# Reading a nanobody interface on a DUF45 protein

The target is a DUF45 domain-containing protein from Desulfatirhabdium butyrativorans: MNTFSSDQLTIVREAASMAEELVHEHHRLSGASGKMPRYDLRTLAELQPHEIADGPLAQVIRYEARPTSRMLGSATFDFYTICLQDHRILEVMKEHPQMKLFPFILYLVVHELIHIARFGKFLQYYEAGEEKRLAEEKRVHEITRTILDRLRLEGLSEILAFSDRLLLSIDQLAVTQKPS

The starting binder is a 126-residue nanobody: QVQLVESGGGSVQAGGSLRLSCAASGNISSIFIMGWFRQAPGKEREGVAALVTFDGSTYYADSVKGRFTVSLDNAKNTVYLQMNSLKPEDTALYYCAALVPRYSSDPGYLDFTEYWGQGTQVTVSA

Structure prediction before any mutation:
């Protein structure tokens, strides 16, 4: 599987940094509780086998971290990992040369960060059924468009046109927690 | 790897104050929780206070709420435990701990690797 090169990783980190700034500002202005959940962004070389997928361009995996009784209380914590699928992203760029890496990663990371910011609603809708999960994906896409449409970034319009055609196939949000 | 060094323990009369320090070194960017534990003679080690490094959230045992304060100096990578209104029951060996997330055998969960300091004695006389 092809991984991002050293030069490409520099671009990925810059695009992710911009995505974080944009989403942080949007999150603050929307009057949310003021804290983004803990997240990491990882590329293919850093992914565990269960974090690698052949279909999506990116996925978010939620982990539950459980301190033992040797720490204070029964508190649990949510960790989110944005798992970029280098091999799939590079394949799409090869098939669609107009899709440049910087705007592509910018879109993907904004999209996944909006999922993370809204995860409480997604989990509620996930248990309610498939129709509500699809509605949430549409909302996340619309918010992502709203954030990014205000930018005058070269190559971004090509990314947004692509994402509009493939709305539900761009990413996979996985809820991984033990029921009991 | 993470190394932790405590300091600031000592003897004090009931009602007094002490400030414990725990300096972290090594792979400190991986630390998610810094915490204080204590163990009195003949008792099990118990959690006292913890701080989540990401957002500054703090947690306290009921027995120390309102008297103890945990804080973090990011510039020095040092966590503090300010202990006020000390009681003889607070007499214990106090340990600093750092919790670093690691993958669990269950893919949906994270466990923690625990790093411990050597401990510093706090003695509160009546």
């Amino acid at each position: 599987m092809n991984t991002f090169s050293s030069d490409q990783l520099t671009i990925v980190r810059e695009a992710a940094s911009m995505a974080e700034e944009l989403v942080h500002e949007h999150h603050r202005l929307s009057g949310a509780s003021g804290k983004m959940p803990r997240y990491d962004l990882r590329t293919l070389a850093e992914l565990q086998p269960h974090e690698i997928a052949d279909g999506p361009l990116a996925q978010v995996i939620r982990y539950e971290a459980r301190p033992t009784s040797r720490m204070l209380g029964s508190a649990t914590f949510d960790f989110y990992t944005i798992c970029l699928q280098d091999h799939r992203i590079l394949e799409v760029m090869k098939e669609h040369p107009q899709m440049k890496l910087f705007p592509f990663i910018l879109y993907l990371v904004v999209h996944e960060l909006i999922h993370i910011a809204r995860f409480g609603k997604f989990l509620q809708y996930y248990e309610a059924g498939e129709e509500k999960r699809l509605a949430e994906e549409k909302r996340v896409h619309e918010i992502t468009r709203t954030i990014l449409d205000r930018l005058r970034l070269e190559g971004l319009s090509e990314i947004l046109a692509f994402s509009d055609r493939l709305l539900l196939s761009i990413d996979q949000l996985a809820v991984t927690q033990k029921p009991s | 790897q993470v190394q932790l060094v405590e300091s600031g323990g000592g003897s004090v009369q009931a009602g007094g104050s002490l400030r414990l320090s725990c300096a972290a070194s090594g792979n400190i960017s991986s630390i998610f929780i810094m915490g204080w534990f204590r163990q009195a003679p003949g008792k099990e080690r118990e959690g006292v206070a913890a701080l989540v490094t990401f957002d500054g959230s703090t947690y306290y045992a009921d027995s120390v709420k309102g008297r103890f304060t945990v804080s973090l100096d990011n510039a020095k990578n040092t966590v503090y435990l300010q202990m006020n209104s000390l009681k003889p029951e607070d007499t214990a060996l106090y340990y600093c701990a750092a919790l670093v997330p690691r993958y669990s055998s269950d893919p949906g969960y994270l466990d923690f690797t625990e790093y411990w300091g050597q401990g510093t004695q706090v003695t509160v006389s009546a």

The site spans target strands, loops and helices. From the binder's CDR3, Gly108 and Leu110 hydrogen-bond backbone to backbone with target Glu64, Tyr103 reaches target Glu51, and Phe112 rests on target residues 65 to 67. Binder Phe32, Pro101 and Leu110 gather around target Phe79, while CDR2 touches target Pro37, Arg38, Leu72 and Phe77.

All structures and outcomes here are computed predictions, untested by experiment. Numbering is sequential along each chain, not an antibody scheme. Each variant makes swaps in the baseline, the best binder so far, and is compared with it.

## 1. Positions 32, 103 and 112

Together, p.Phe32Met, p.Tyr103Gln and p.Phe112Leu give a large predicted loss. The baseline's rings cover target Phe77 and Phe79, Tyr63, and Pro67, respectively. Without them the binder has no reliable placement, though no single swap can be blamed.

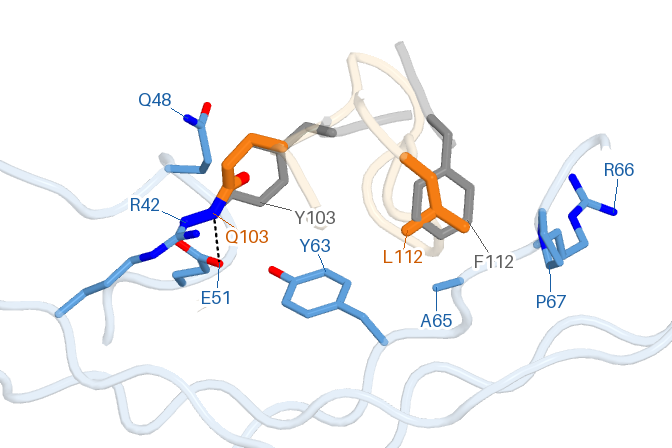
Binder p.Tyr103Gln and p.Phe112Leu near target Glu51, Tyr63 and Pro67, with old side chains gray, new ones orange and target residues blue. Dashes in these pictures mark polar contacts in a single prediction; the description keeps to bonds found in a majority of the models.

## 2. Positions 32, 99, 107 and 109

The variant with p.Phe32Lys, p.Leu99Phe, p.Pro107Glu and p.Tyr109Asn scores far below the baseline. No convincing complex emerges. A charge replacing the ring against target Phe77 and Phe79 may be costly, as may shrinking binder Tyr109 beside target Glu64 and Arg66.

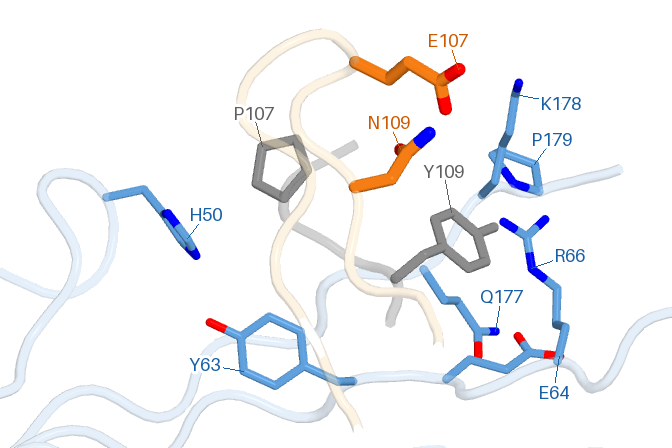
Swaps p.Tyr109Asn and p.Pro107Glu, overlaid on the baseline pose, near target Tyr63, Glu64 and Arg66.

## 3. Positions 55, 99 and 103

For p.Asp55Gly, p.Leu99Ile and p.Tyr103Lys, the predicted effect is strongly negative. The docking becomes uncertain. Of the replaced residues, only Tyr103 engages the target substantially. Lysine could pair with target Glu51, but lacks a flat face for target Tyr63.

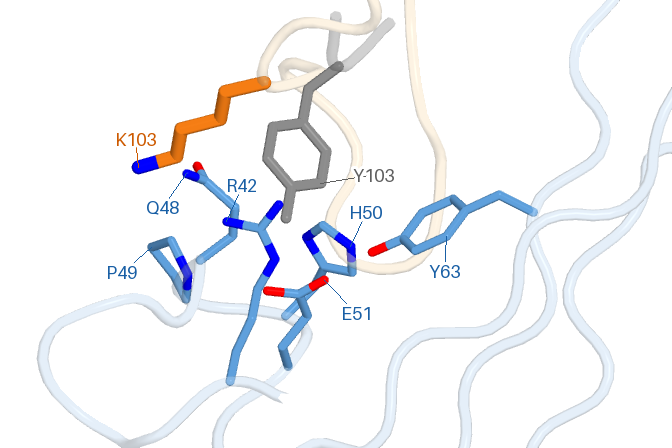
Swap p.Tyr103Lys, overlaid on the baseline pose, near target Gln48, Glu51 and Tyr63.

## 4. Position 109

Alone, p.Tyr109Thr is predicted to be deleterious. The tyrosine lies against target Glu64, Arg66 and Gln177, and with threonine the binder's position is unresolved. In this background, the ring's reach seems to help steady CDR3.

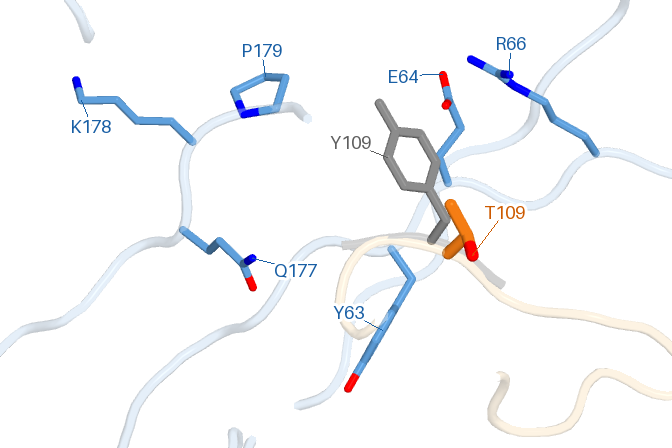
Swap p.Tyr109Thr near target Glu64, Arg66 and Gln177.

## 5. Positions 55, 99, 108 and 111

A large predicted loss follows p.Asp55Glu, p.Leu99Pro, p.Gly108Arg and p.Asp111Tyr. No dependable pose remains. Only Gly108 has a firm contact beforehand, its backbone bond to target Glu64. Arginine might crowd that pairing, or proline might distort the base of CDR3.

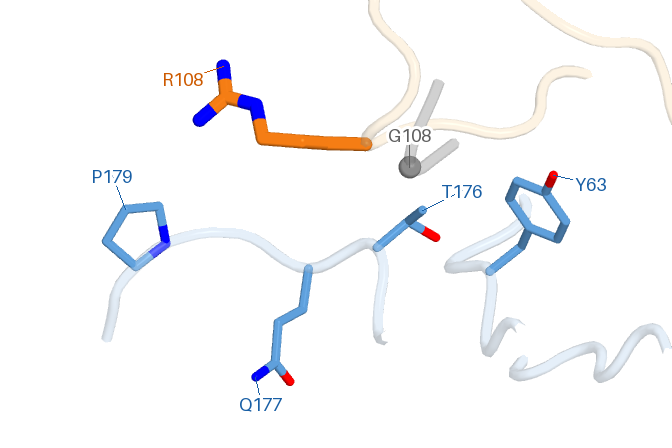
Swap p.Gly108Arg near target Tyr63, Thr176 and Gln177.

## 6. Positions 32, 103, 108 and 110

Combining p.Phe32Trp, p.Tyr103Phe, p.Gly108Trp and p.Leu110Gly is predicted to be strongly deleterious. The binder finds no clear seat. Among several possible causes, phenylalanine lacks the hydroxyl suited to target Glu51, and glycine removes leucine's packing on target Tyr63, Ala65 and Phe79.

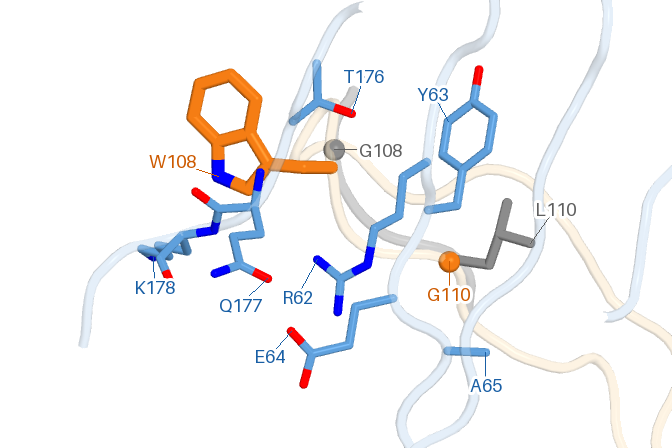
Swaps p.Gly108Trp and p.Leu110Gly, overlaid on the baseline pose, near target Tyr63, Glu64 and Ala65.

## 7. Position 99

The swap p.Leu99Glu gives a predicted gain. Leucine makes no lasting target contact, whereas glutamate hydrogen-bonds to the backbone of target Thr68 and Ser69 and to the Thr68 side chain. A carboxylate suits a loop offering amide and hydroxyl donors, which probably explains the gain. Binder Ile33 also settles onto target Pro67. Glu99 joins the baseline.

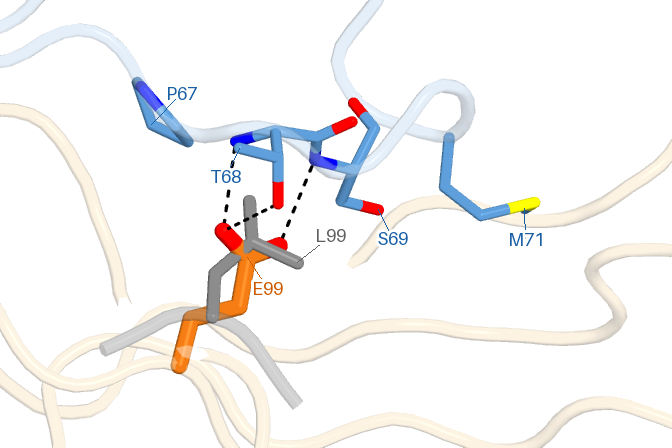
Swap p.Leu99Glu beside target Pro67, Thr68 and Ser69.

## 8. Positions 54, 108 and 109

With p.Phe54Trp, p.Gly108Gln and p.Tyr109Thr, the variant scores above the baseline. Binder Phe54 touches target Arg38 and Phe77; tryptophan instead lies along target Pro37, Arg38 and Tyr39 and hydrogen-bonds to the Met36 backbone, plausibly through its ring NH. Binder Gln108 keeps the backbone bond to target Glu64.

Binder Thr109 retains only target Glu64, and binder Ser104 and Asp106 release target Arg66. Since p.Tyr109Thr was a predicted loss in variant 4, its cost evidently depends on context or is outweighed here. All three swaps carry forward, with credit unassigned.

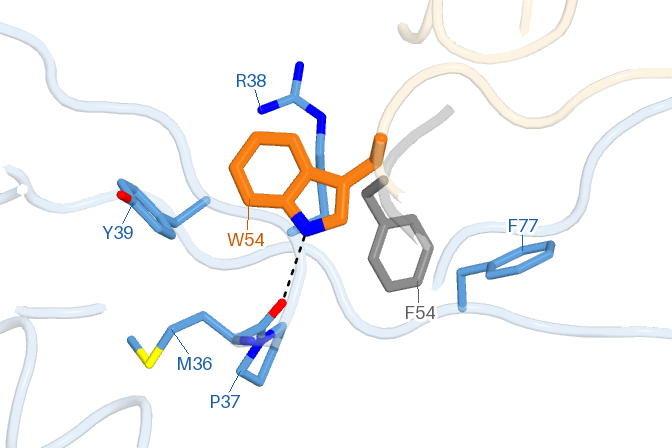
Swap p.Phe54Trp beside target Met36, Pro37, Arg38 and Tyr39.

## 9. Positions 32, 103, 110 and 112

The predicted effect of p.Phe32Trp, p.Tyr103Phe, p.Leu110Phe and p.Phe112Lys is strongly negative. The complex is poorly defined. Three of the replaced residues share target Phe79, so larger rings and a charge may disrupt a closely fitted nonpolar cluster.

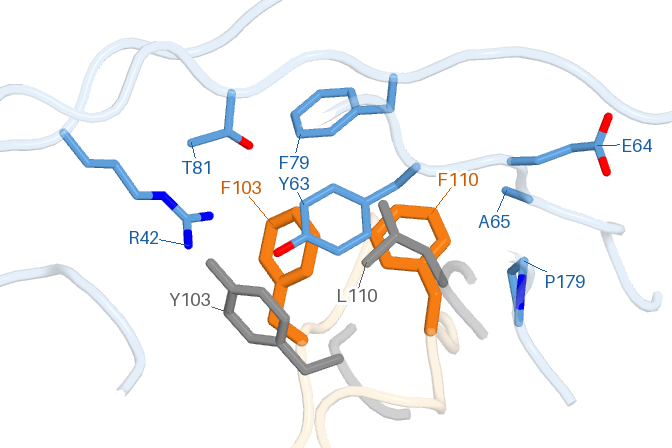
Swaps p.Tyr103Phe and p.Leu110Phe near target Arg42, Tyr63 and Phe79.

## 10. Position 110

On its own, p.Leu110Thr produces a large predicted loss. Leucine sits against target Tyr63, Ala65 and Phe79 while its backbone bonds to target Glu64. With threonine, no trustworthy pose is found. Threonine suits strands but is shorter and more polar, suggesting that leucine's nonpolar fit matters.

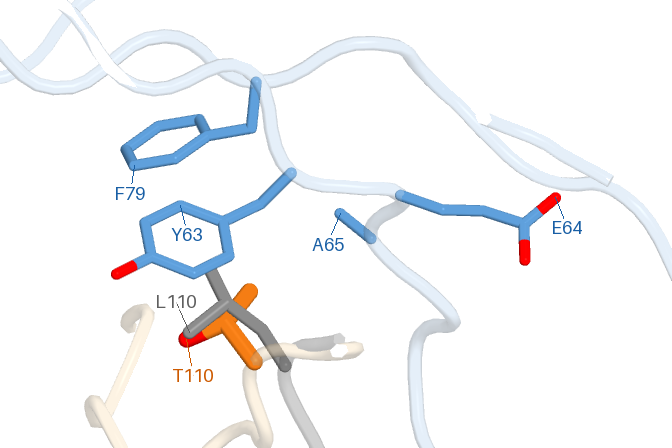
Swap p.Leu110Thr among target Tyr63, Ala65 and Phe79.

## 11. Position 32

The p.Phe32Ile variant scores below the baseline. Isoleucine keeps target Arg38 and Phe79 but loses Phe77. Binder Trp54 picks up that ring and gives up target Met36, Pro37 and Tyr39. Being hydrophobic is apparently not enough here; phenylalanine's shape seems to count.

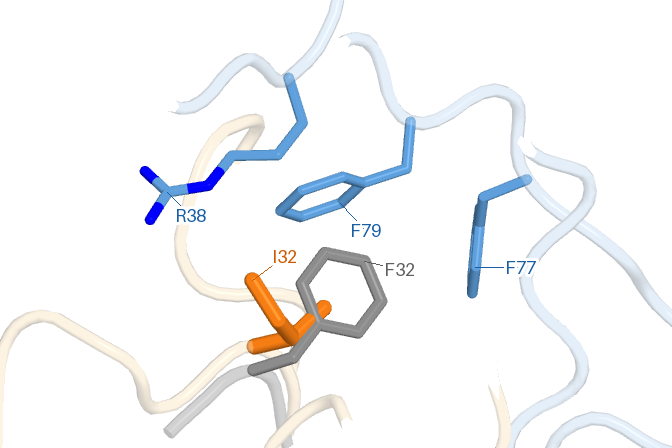
Swap p.Phe32Ile near target Arg38, Phe77 and Phe79.

## 12. Positions 32, 55, 101 and 109

Introducing p.Phe32Arg, p.Asp55Asn, p.Pro101Arg and p.Thr109Ser brings a large predicted loss. The binder cannot be placed with confidence. Two arginines replace nonpolar partners of target Phe79, one also near target Arg38, so poor packing and charge repulsion are both plausible.

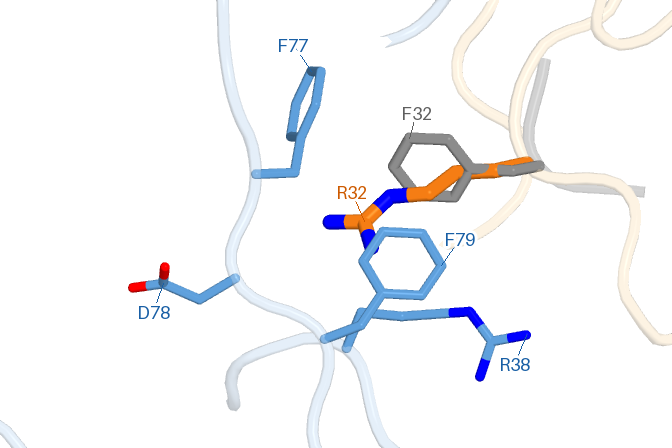
Swap p.Phe32Arg, overlaid on the baseline pose, near target Arg38, Phe77 and Phe79.

## 13. Position 107

For p.Pro107Lys, the predicted effect is negative. Proline rests on target His50, which lysine only grazes. Binder Tyr103 trades target Glu51 for Asp40, and binder Phe112 leaves target Phe79. These wider shifts suggest that proline's rigidity helps shape CDR3.

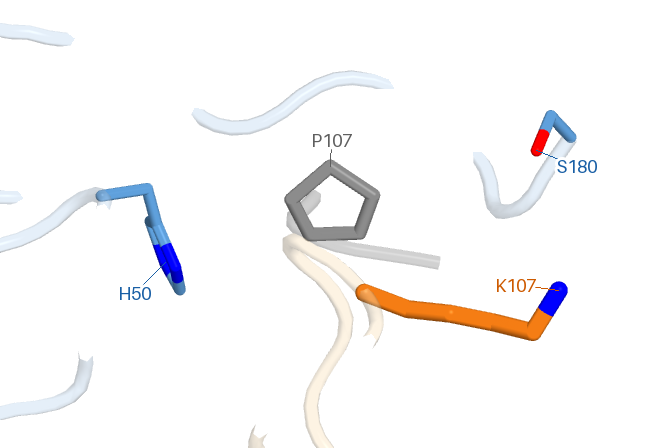
Swap p.Pro107Lys with target His50 and Ser180.

## 14. Positions 55, 103, 110 and 112

The set p.Asp55Glu, p.Tyr103Arg, p.Leu110Ile and p.Phe112Tyr scores far below the baseline. Its binding mode is unclear. Arginine replaces the ring against target Arg42 and Tyr63, risking repulsion. Isoleucine, like threonine, branches close to the backbone and may fit leucine's space poorly.

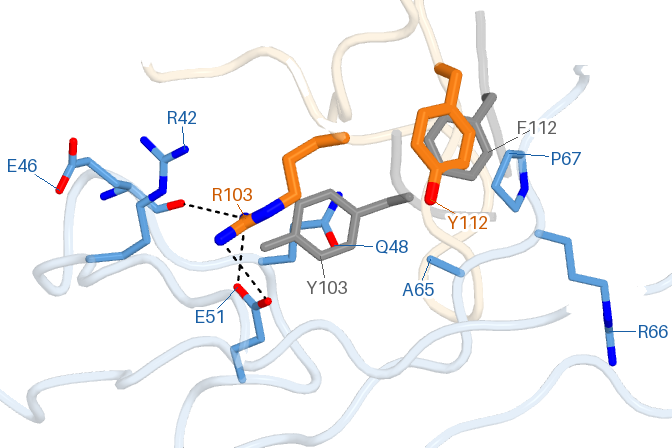
Swaps p.Tyr103Arg and p.Phe112Tyr near target Arg42, Glu51 and Pro67.

## 15. Positions 59, 106 and 107

Together, p.Tyr59Phe, p.Asp106Lys and p.Pro107Lys are predicted to be deleterious. Binder Phe59 keeps target Leu72 and adds Met71, while position 106 still has no stable partner. Binder Lys107 loses target His50, and Tyr103 again moves from target Glu51 to Asp40. The resemblance to variant 13 points toward the proline swap.

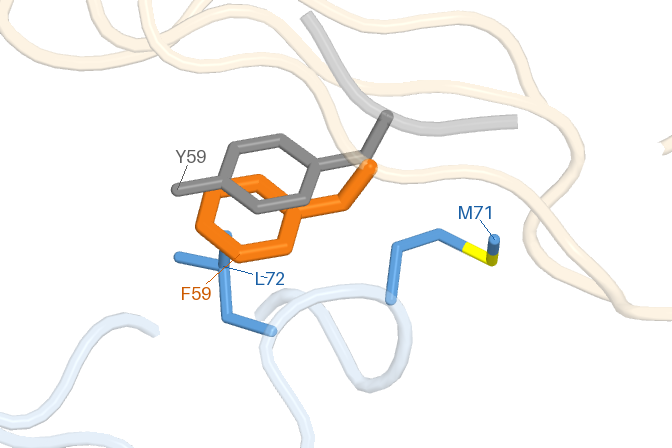
Swap p.Tyr59Phe beside target Met71 and Leu72.

## 16. Position 109

The swap p.Thr109Arg is predicted to be neutral. Threonine simply touches target Glu64; arginine forms a salt bridge with it but also approaches the positive target Arg66. Attraction and repulsion may cancel, and Thr109 stays.

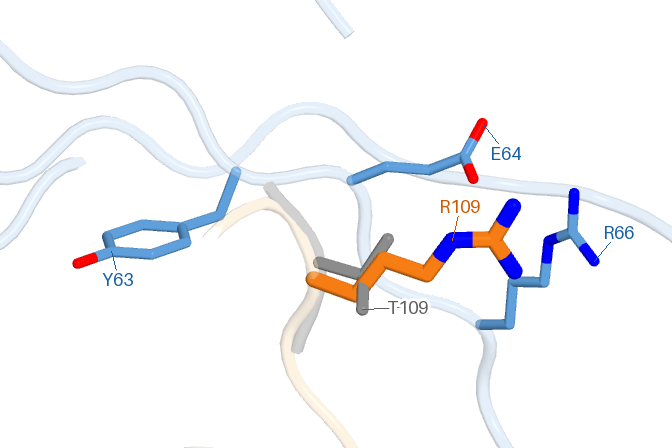
Swap p.Thr109Arg near target Tyr63, Glu64 and Arg66.

## 17. Positions 30, 52, 104 and 106

Combining p.Ser30Arg, p.Val52Leu, p.Ser104Thr and p.Asp106Lys yields a predicted gain. Serine has no regular partner, but arginine forms salt bridges with target Asp40 and Glu46 and hydrogen-bonds to the target Leu41 backbone. Binder Leu52 packs against target Leu72, where valine only brushed Phe77. Binder Thr104 and Lys106 touch the target lightly.

Binder Tyr103 now bonds to target Asp40 and Gln48, while binder Trp54 releases target Met36, Pro37 and Tyr39. Arginine's match to the acidic patch is an appealing explanation, but is never tested alone. All four swaps enter the baseline.

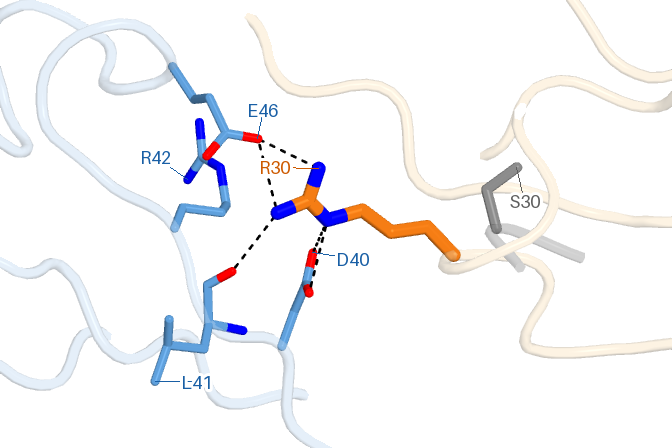
Swap p.Ser30Arg beside target Asp40, Leu41 and Glu46.

## 18. Positions 59, 103 and 104

With p.Tyr59His, p.Tyr103Gln and p.Thr104Tyr, the predicted effect is strongly negative. No credible pose survives. Glutamine can hydrogen-bond but may not reproduce the ring's packing on target Arg42 and Tyr63. Histidine beside target Leu72, or extra bulk at binder position 104, could also contribute.

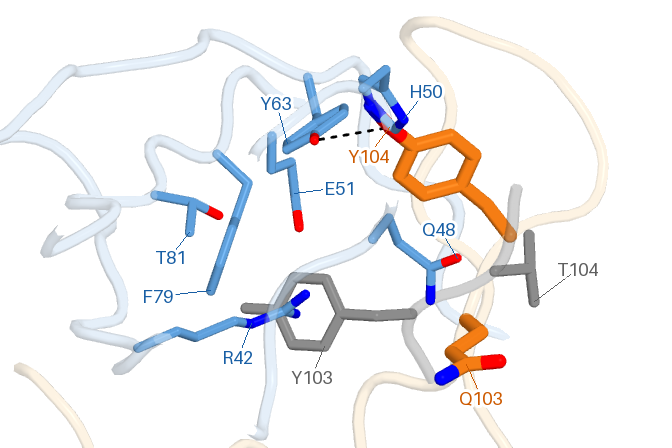
Swaps p.Tyr103Gln and p.Thr104Tyr near target Arg42, Gln48, His50 and Tyr63.

## The resulting design

Variant 17 is the best overall, scoring far above the start with a confidently modelled interface. It carries p.Ser30Arg, p.Val52Leu, p.Phe54Trp, p.Leu99Glu, p.Ser104Thr, p.Asp106Lys, p.Gly108Gln and p.Tyr109Thr.

Its sequence is: QVQLVESGGGSVQAGGSLRLSCAASGNISRIFIMGWFRQAPGKEREGVAALLTWDGSTYYADSVKGRFTVSLDNAKNTVYLQMNSLKPEDTALYYCAAEVPRYTSKPQTLDFTEYWGQGTQVTVSA

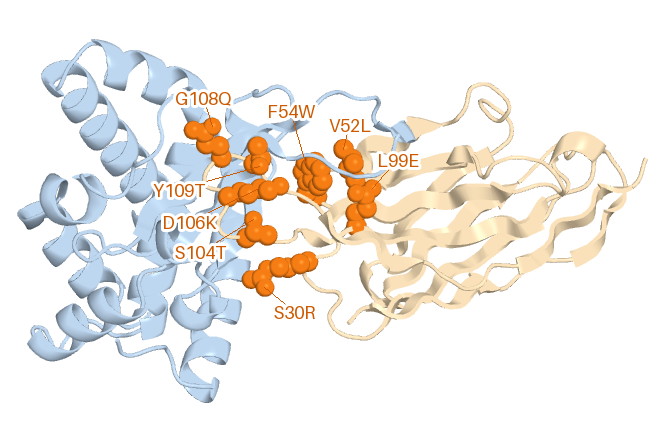
The final complex, with the target pale blue, the binder pale orange and side chains that differ from the start as orange spheres.

## What this target wants

The predictions favor a nonpolar core around target Tyr63 and Phe79, with CDR3 paired to the backbone at target Glu64. Single swaps support keeping binder Leu110, Phe32 and the rigid Pro107. Binder Tyr103 and Phe112 also look important: every variant replacing either is a large predicted loss, although always alongside other swaps.

Around that core, the predictions favor glutamate at binder position 99 for the target's Thr68–Ser69 loop. With less direct evidence, they favor arginine at 30 for target Asp40 and Glu46, leucine at 52 for target Leu72, and tryptophan at 54 against target Arg38.

They argue against shortening or charging the core side chains and against altering several established contacts at once. A salt bridge beside a like charge, as at binder position 109, brings no predicted benefit. The better openings appear to be idle binder positions within reach of a complementary target surface.